# Shaping a minibinder for a Pedobacter DUF6932 protein

The starting design is a helical minibinder of 94 residues, and the prediction cannot settle on where it sits against its target, a DUF6932 family protein from Pedobacter (possibly just one domain of it). All structures and binding effects here are a model's informed guesses, not measurements.

Target sequence: MIPNFDNTGYLPEGIYDATIAEYEQRFVYNVVRKEIHAGLLRLLKELKTIGCKSVFIDGSFVTLKEHPKDVDVCWDNRGVDLAEAEKKLPILWDMTHPRLAQQTLFRADVFPAFALEVGSKKMFLDFFQQIKHEEHIKKGIIKIDIL

Starting design: SRRREKRLKKYVKEFEELKKKFNDIFKKGGGDDDDDDDDDDDRLDRLSESDRAIYLALLKKVRKAIKKGDVKALKQLVRALAFFLRLLRDEFAQ

Computed backbone of the complex, before any changes:
């Protein structure tokens, strides 16, 4: 069950399990969001091929922002054969700004959830639960099982 | 710089080879004695609307990166194109 936004326009702190249908009903409500979501669906299909079991959806797509420009995705890299994953999906390693490959193919910025973000020394999953510039304030994200 | 120019030429060459590989994806249907209908528009019409949009966006962005001499963008886009063509080949190879 996905909660209502708090008064800042973010999900309350927490990781909320949702089916793809629940996520779509809540967040895929206009043409702009549908176009971005088609990219996410392409990404999810590819993540299944490397044995990824779940993703965490974050960023402005899961906020009150009516017209986000993309979606932020952390893929669950635990238990994945990373050498084979890099051979099958090298695009997951193309993380340099502006992430043209990921943005073009998936309309997404894509991160390994349980890997360290070098600058912050936090796992990407933790990094994306923090509000930018107010790191002591946390926001919620959506978890989707994609098996 | 000479290093940047060399890398640019390398990725431009790879881009041209990938465009040729795109044409090859649609030749697996048992081929006739000739291949006289190699119109790019006909191949694009055989893609789903989503796949067609991705391919055209990649071509446009690659050409823009080439005109700007943007080697970092070109490298990313050429790798994205190569990956995308692999997905198409797998889809159409059955």
């Amino acid at each position: 069950m996905i909660p209502n936004f708090d008064n800042t326009g973010y999900l309350p702190e927490g990781i909320y399990d949702a089916t793809i249908a629940e996520y779509e009903q809540r967040f895929v409500y206009n043409v702009v969001r549908k176009e971005i979501h088609a990219g996410l669906l392409r990404l999810l299909k590819e993540l299944k091929t490397i044995g990824c079991k779940s993703v965490f959806i974050d960023g402005s797509f899961v906020t009150l922002k009516e017209h986000p420009k993309d979606v932020d995705v952390c893929w669950d890299n635990r238990g994945v054969d990373l050498a084979e994953a890099e051979k099958k999906l090298p695009i997951l390693w193309d993380m340099t700004h502006p992430r043209l490959a990921q943005q073009t193919l998936f309309r997404a910025d894509v991160f390994p959830a349980f890997a360290l973000e070098v600058g912050s020394k936090k796992m990407f999953l933790d990094f994306f639960q923090q509000i930018k510039h107010e790191e002591h304030i946390k926001k919620g994200i959506i978890k989707i099982d994609i098996l | 710089s000479r290093r940047r120019e060399k890398r640019l030429k390398k990725y431009v060459k790879e881009f041209e080879e990938l465009k040729k590989k795109f044409n090859d994806i649609f030749k697996k249907g048992g081929g006739d004695d000739d291949d006289d209908d190699d119109d790019d528009d006909d191949r694009l019409d055989r893609l789903s609307e989503s796949d067609r949009a991705i391919y055209l966006a990649l071509l446009k962005k690659v050409r823009k990166a080439i005109k700007k001499g943007d080697v970092k963008a070109l490298k990313q886009l050429v790798r994205a194109l190569a990956f995308f063509l692999r997905l198409l080949r797998d889809e159409f190879a059955q």

Each mutant is built on the best design so far, the incumbent, and its mutations are kept only if it takes over that role. Mutated positions always belong to the binder.

## The binder's third and fourth helices

Does Q to K at position 76, a helix 4 site with no reliable contacts, do anything to binding? Yes, it is predicted to weaken it. The mutant adds a positive charge but has no dependable placement either, so the cause is unclear.

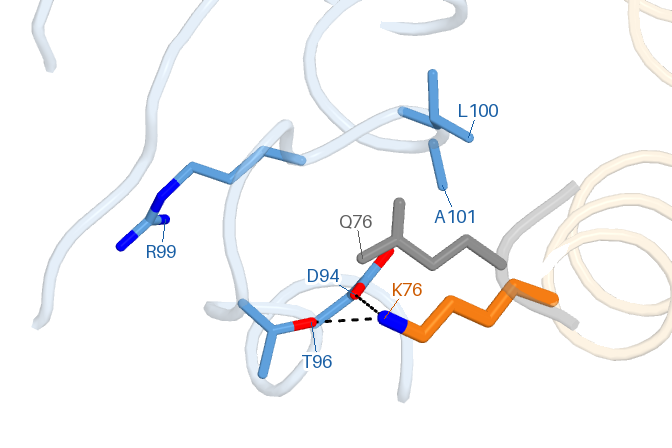
Q to K at position 76 near target D94, T96 and R99, with the old side chain gray, the new one orange and target residues blue. Throughout, dashed lines are the polar contacts of just the one model drawn; the text follows the consensus of the predictions, so the two can differ.

I54, in helix 3, also lacks a defined partner. Would one expect I to Q at position 54 to bind less well? Yes, weaker binding is predicted. Docking stays uncertain, though a polar amide may be a poor substitute for hydrocarbon here.

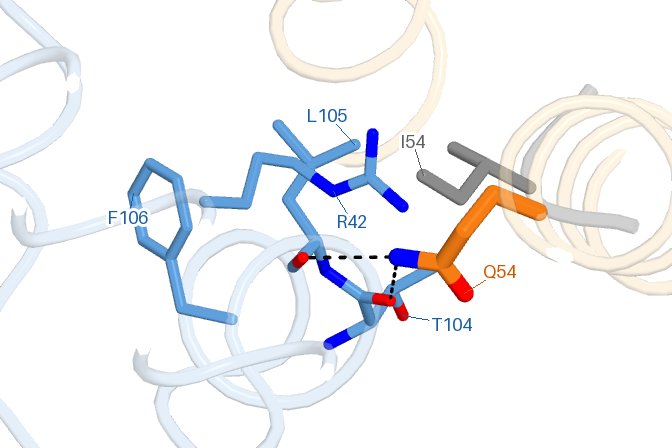
I to Q at position 54, with target R42, T104 and L105.

What does L to N at position 58 do, a turn further along, where contacts are equally unresolved? It weakens predicted binding. No clear arrangement emerges; asparagine is polar and a poor helix former, and either trait could matter.

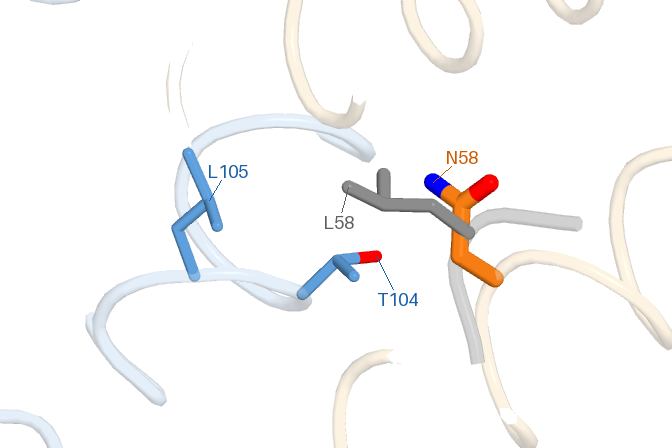
L to N at position 58, with target T104 and L105.

How would R to L at position 79, in helix 4 and without an established contact, change the interaction? It likely wouldn't, the model suggests. Trading charge for hydrocarbon leaves the binder's placement just as vague.

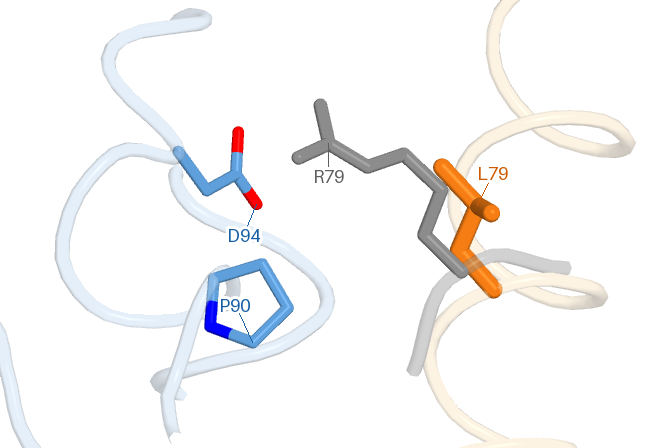
R to L at position 79, with target P90 and D94.

Does I to V at position 54, where isoleucine has no settled partner, affect binding at all? Yes, predicted binding strengthens greatly, and this mutant becomes the incumbent. The binder now docks, with V54 against target L105. Valine is isoleucine minus one carbon, which suggests a tight spot for a compact nonpolar group.

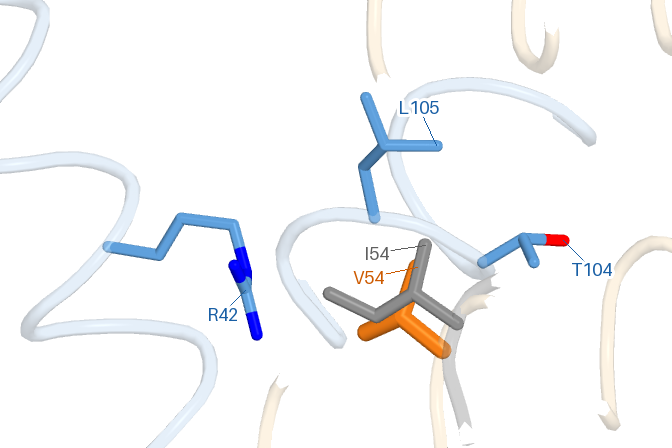
I to V at position 54, with target R42, T104 and L105.

Binder V54 rests on target L105, and binder L87 on target E46. Would V to Y at position 54, with L to A at position 87, be expected to bind less well? Yes, far weaker binding is predicted. The defined docking disappears. Tyrosine may crowd its site or alanine may leave a gap; the pair cannot tell us which.

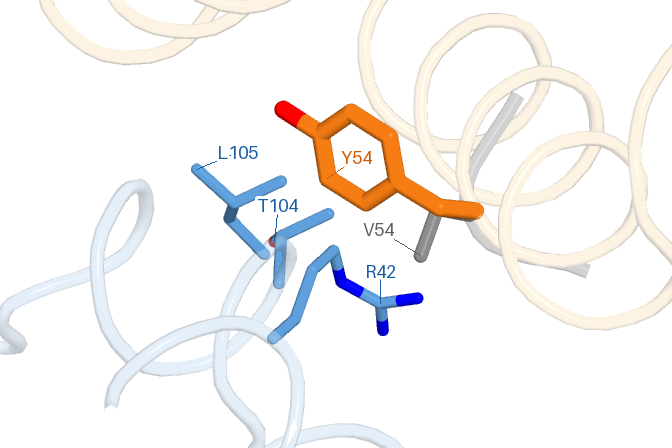
V to Y at position 54, with target R42, T104 and L105.

## The acidic loop

What does D to E at position 38 do, in a loop with no lasting hold on the target? Nothing notable; predicted binding holds steady. Glutamate keeps the charge and likewise stays clear of the interface.

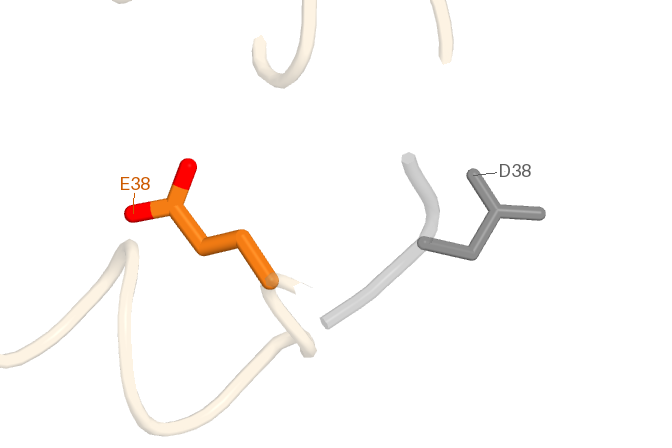
D to E at position 38, with the old binder laid onto the new pose and no target residue close enough to draw.

## The hydrophobic patch and its rim

Binder F83 lies against target L89, P90, I91 and L105. How would F to R at position 83 change the interaction? It would weaken it sharply, by prediction. R83 forms a salt bridge with target E46 but retains only L89 from the old patch. Binder L58 also leaves target L105, and binder R86 loses its hydrogen bond to the target's K88 backbone. The new charge pair probably cannot repay the lost packing.

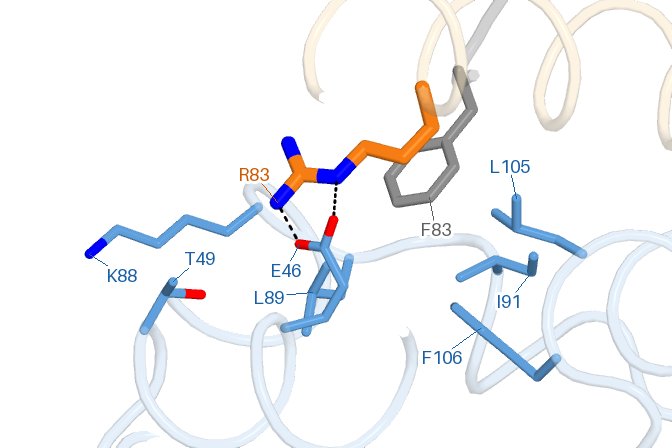
F to R at position 83, with target E46, L89, I91 and L105.

Do F to Q at position 83 and R to Q at position 86, replacing that same ring and that backbone bond, do anything to binding? Not really, the pair is predicted to be neutral. Q83 keeps the ring's partners and hydrogen-bonds to the target backbone at K88 and I91, while Q86 finds no stable contact. Binder K72 gains a bond to the target's H97 backbone, and binder Q76 swaps target T96 for L100. Gains may offset losses, and an uncharged side chain that covers the patch seems tolerable.

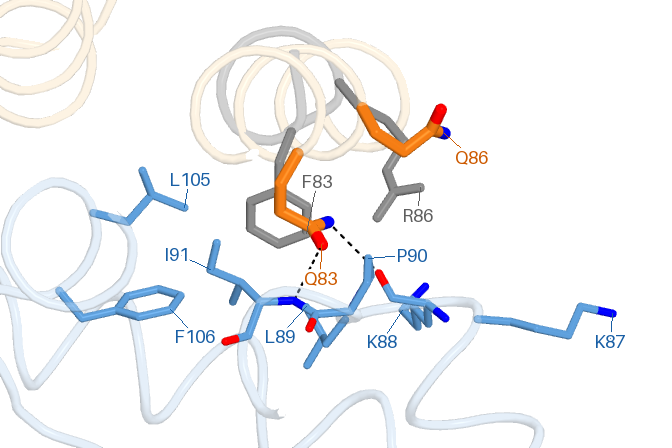
F to Q at position 83 and R to Q at position 86, with target K88, L89, P90, I91 and L105.

Binder A73 only grazes target L100. Would A to I at position 73 be expected to bind less well? No, comparable binding is predicted. Binder K61 now reaches target L100, but isoleucine itself still just brushes it, so this position probably lies too far out for bulk to help.

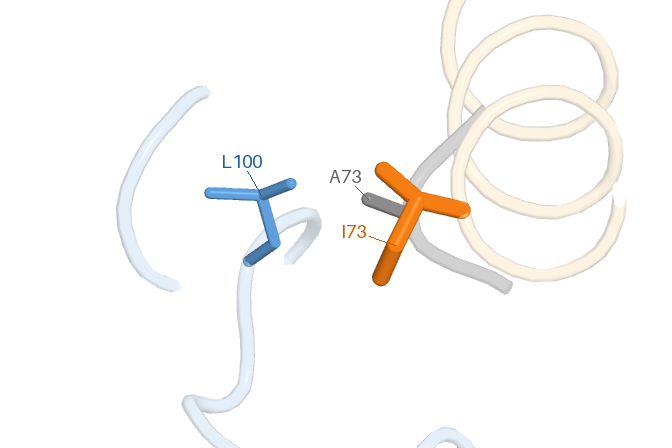
A to I at position 73, with target L100.

Binder S50 hydrogen-bonds to target R42 through both side chain and backbone, and binder A80 nestles against target A101. What does S to G at position 50, with A to S at position 80, do? It greatly weakens predicted binding. The binder no longer docks reliably. Glycine removes a hydroxyl and can loosen a helix, while serine brings polarity to a nonpolar contact; either could be responsible.

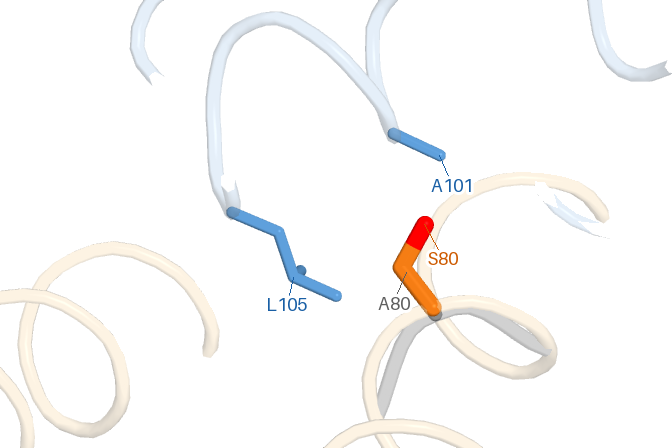
A to S at position 80, with the mutant laid onto the earlier design's pose beside target A101 and L105.

How would F to L at position 83, the residue covering target L89, P90, I91 and L105, change the interaction? It is predicted to strengthen it, making this the incumbent. L83 touches target E46, L89 and L105, and binder R79 settles against target P90. Meanwhile binder L58 leaves target L105, and binder Q76 and R86 lose their hydrogen bonds to target T96 and K88. The contacts alone do not explain the gain, but a smaller nonpolar side chain may let the helix seat more comfortably.

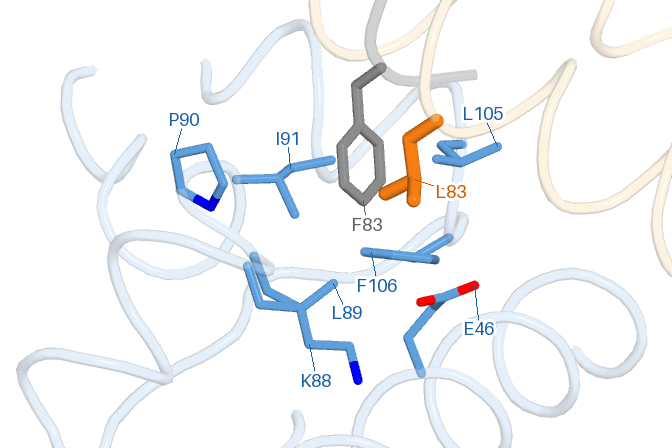
F to L at position 83, with target E46, L89, P90, I91 and L105.

Does A to L at position 80, facing target A101, affect binding at all? Yes, the model predicts a large loss. The binder's placement becomes uncertain. Alanine against alanine lets helices approach closely, and leucine probably holds them apart.

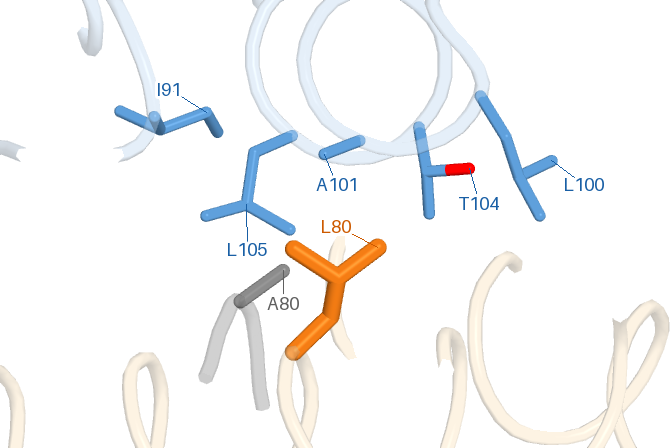
A to L at position 80, with target I91, A101 and L105.

Binder Q76 now leans on target D94. Would Q to Y at position 76 be expected to bind less well? No, predicted binding stays about the same. Y76 contacts target P90, W93 and D94 and hydrogen-bonds to the W93 backbone. Binder K61, L77 and A80 pick up target L100, A101 and L105, respectively. However, binder S50 and D51 release target R42, and binder V54 leaves L105, so the grip seems to shift without improving.

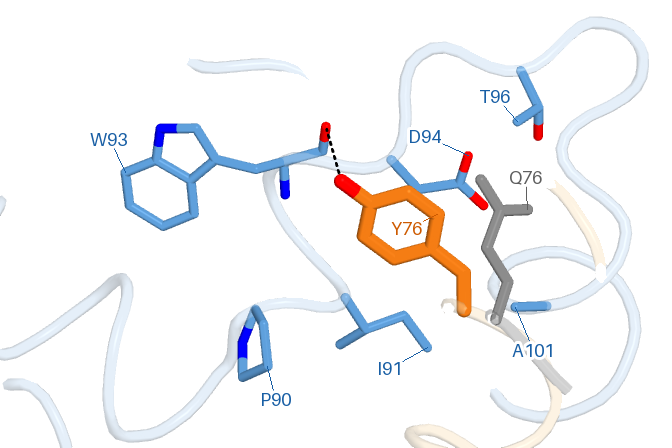
Q to Y at position 76, with target P90, W93 and D94.

What does A to V at position 80, again opposite target A101, do to binding? Predicted binding falls steeply. No dependable docking remains. Even valine appears too large, and its branching next to the backbone suits a helix less well than alanine does.

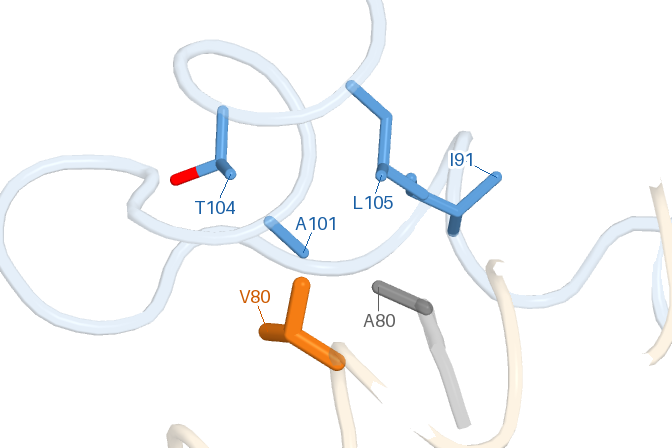
A to V at position 80, with target I91, A101 and L105.

## Around target R42 and E46

In the incumbent, binder D51 forms a salt bridge with target R42, and binder R86 with target E46. How would D to N at position 51, with R to P at position 86, change the interaction? It would be expected to weaken it greatly. N51 manages only a hydrogen bond to R42, P86 has no lasting partner, and binder L87 leaves E46, although binder D90 pairs with target K45. Losing either original bridge could hurt, as could proline's disruption of the helix.

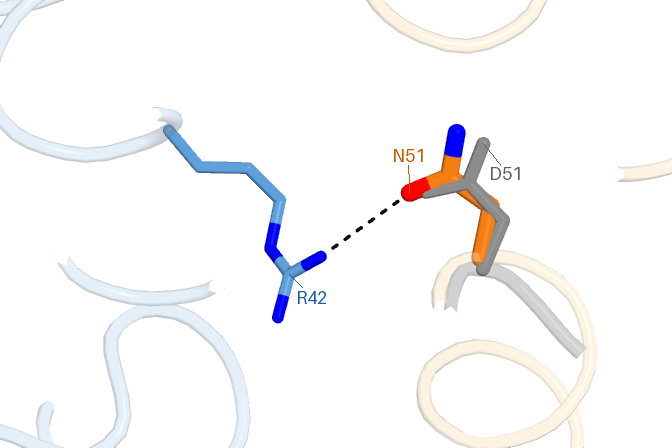
D to N at position 51, with target R42.

Binder K27 sits in a loop without persistent target contact, while binder L87 touches target K45 and E46. Do K to G at position 27 and L to I at position 87 do anything to binding? Yes, they strengthen it in the prediction, and both enter the incumbent. I87 lies against target R42 and E46, binder K61 reaches target L100, and G27 stays out of contact. Isoleucine may better fit the hydrocarbon stems of those charged residues, but an indirect effect of glycine cannot be excluded.

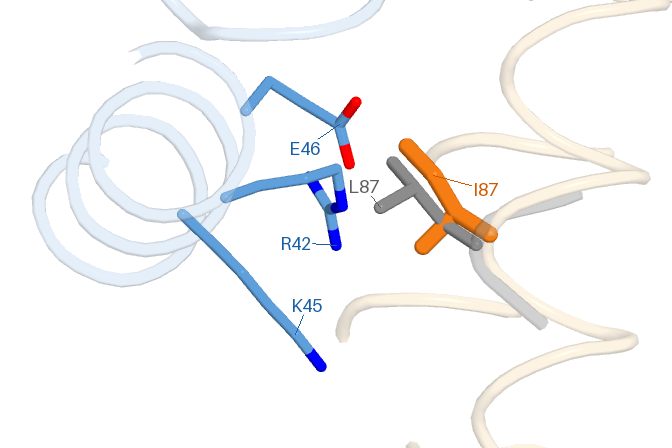
L to I at position 87, with target R42, K45 and E46.

Would R to L at position 86, the salt-bridge partner of target E46, be expected to bind less well? Yes, much weaker binding is predicted. L86 makes no consistent contact, pointing to the lost bridge as the cause. Glutamine was tolerated here earlier, but alongside Q83 and in a design where R86 bonded to the target backbone instead.

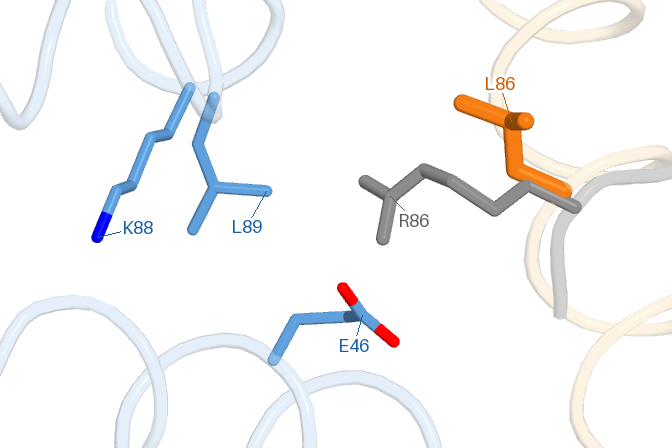
R to L at position 86, with target E46, K88 and L89.

## The whole interface

The best design carries K to G at position 27, I to V at position 54, F to L at position 83 and L to I at position 87. It is predicted to bind far better than the start, through a well-defined interface.

Final design: SRRREKRLKKYVKEFEELKKKFNDIFGKGGGDDDDDDDDDDDRLDRLSESDRAVYLALLKKVRKAIKKGDVKALKQLVRALALFLRILRDEFAQ

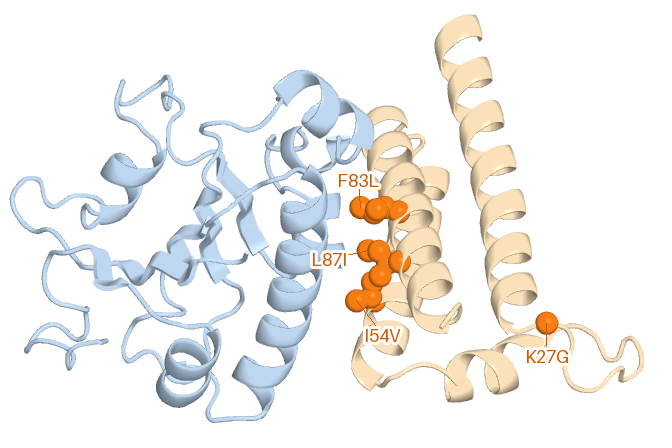
The final complex, with the target pale blue, the binder pale orange and side chains that differ from the start as orange spheres.

The predictions favor a compact nonpolar core on binder helices 3 and 4: valine at 54 against target L105, alanine at 80 against A101, and leucine at 83 against L89 and L105. Binder L58, K61, L77 and F84 extend this surface over target L100, T104 and L105, though most of them go untested.

At the rim, the predictions favor complementary polar groups, with binder S50 and D51 holding target R42 and binder R86 pairing with target E46. Binder I87 fits against both. Support for positions 50, 51 and 87 comes only from paired mutations, while positions 38, 73 and 76 offer no predicted gain from the substitutions tried.

The modelled results argue against extra bulk at 54 or 80, polar replacements at 54 or 58, arginine at 83, and removing the charge at 86 once it pairs with target E46.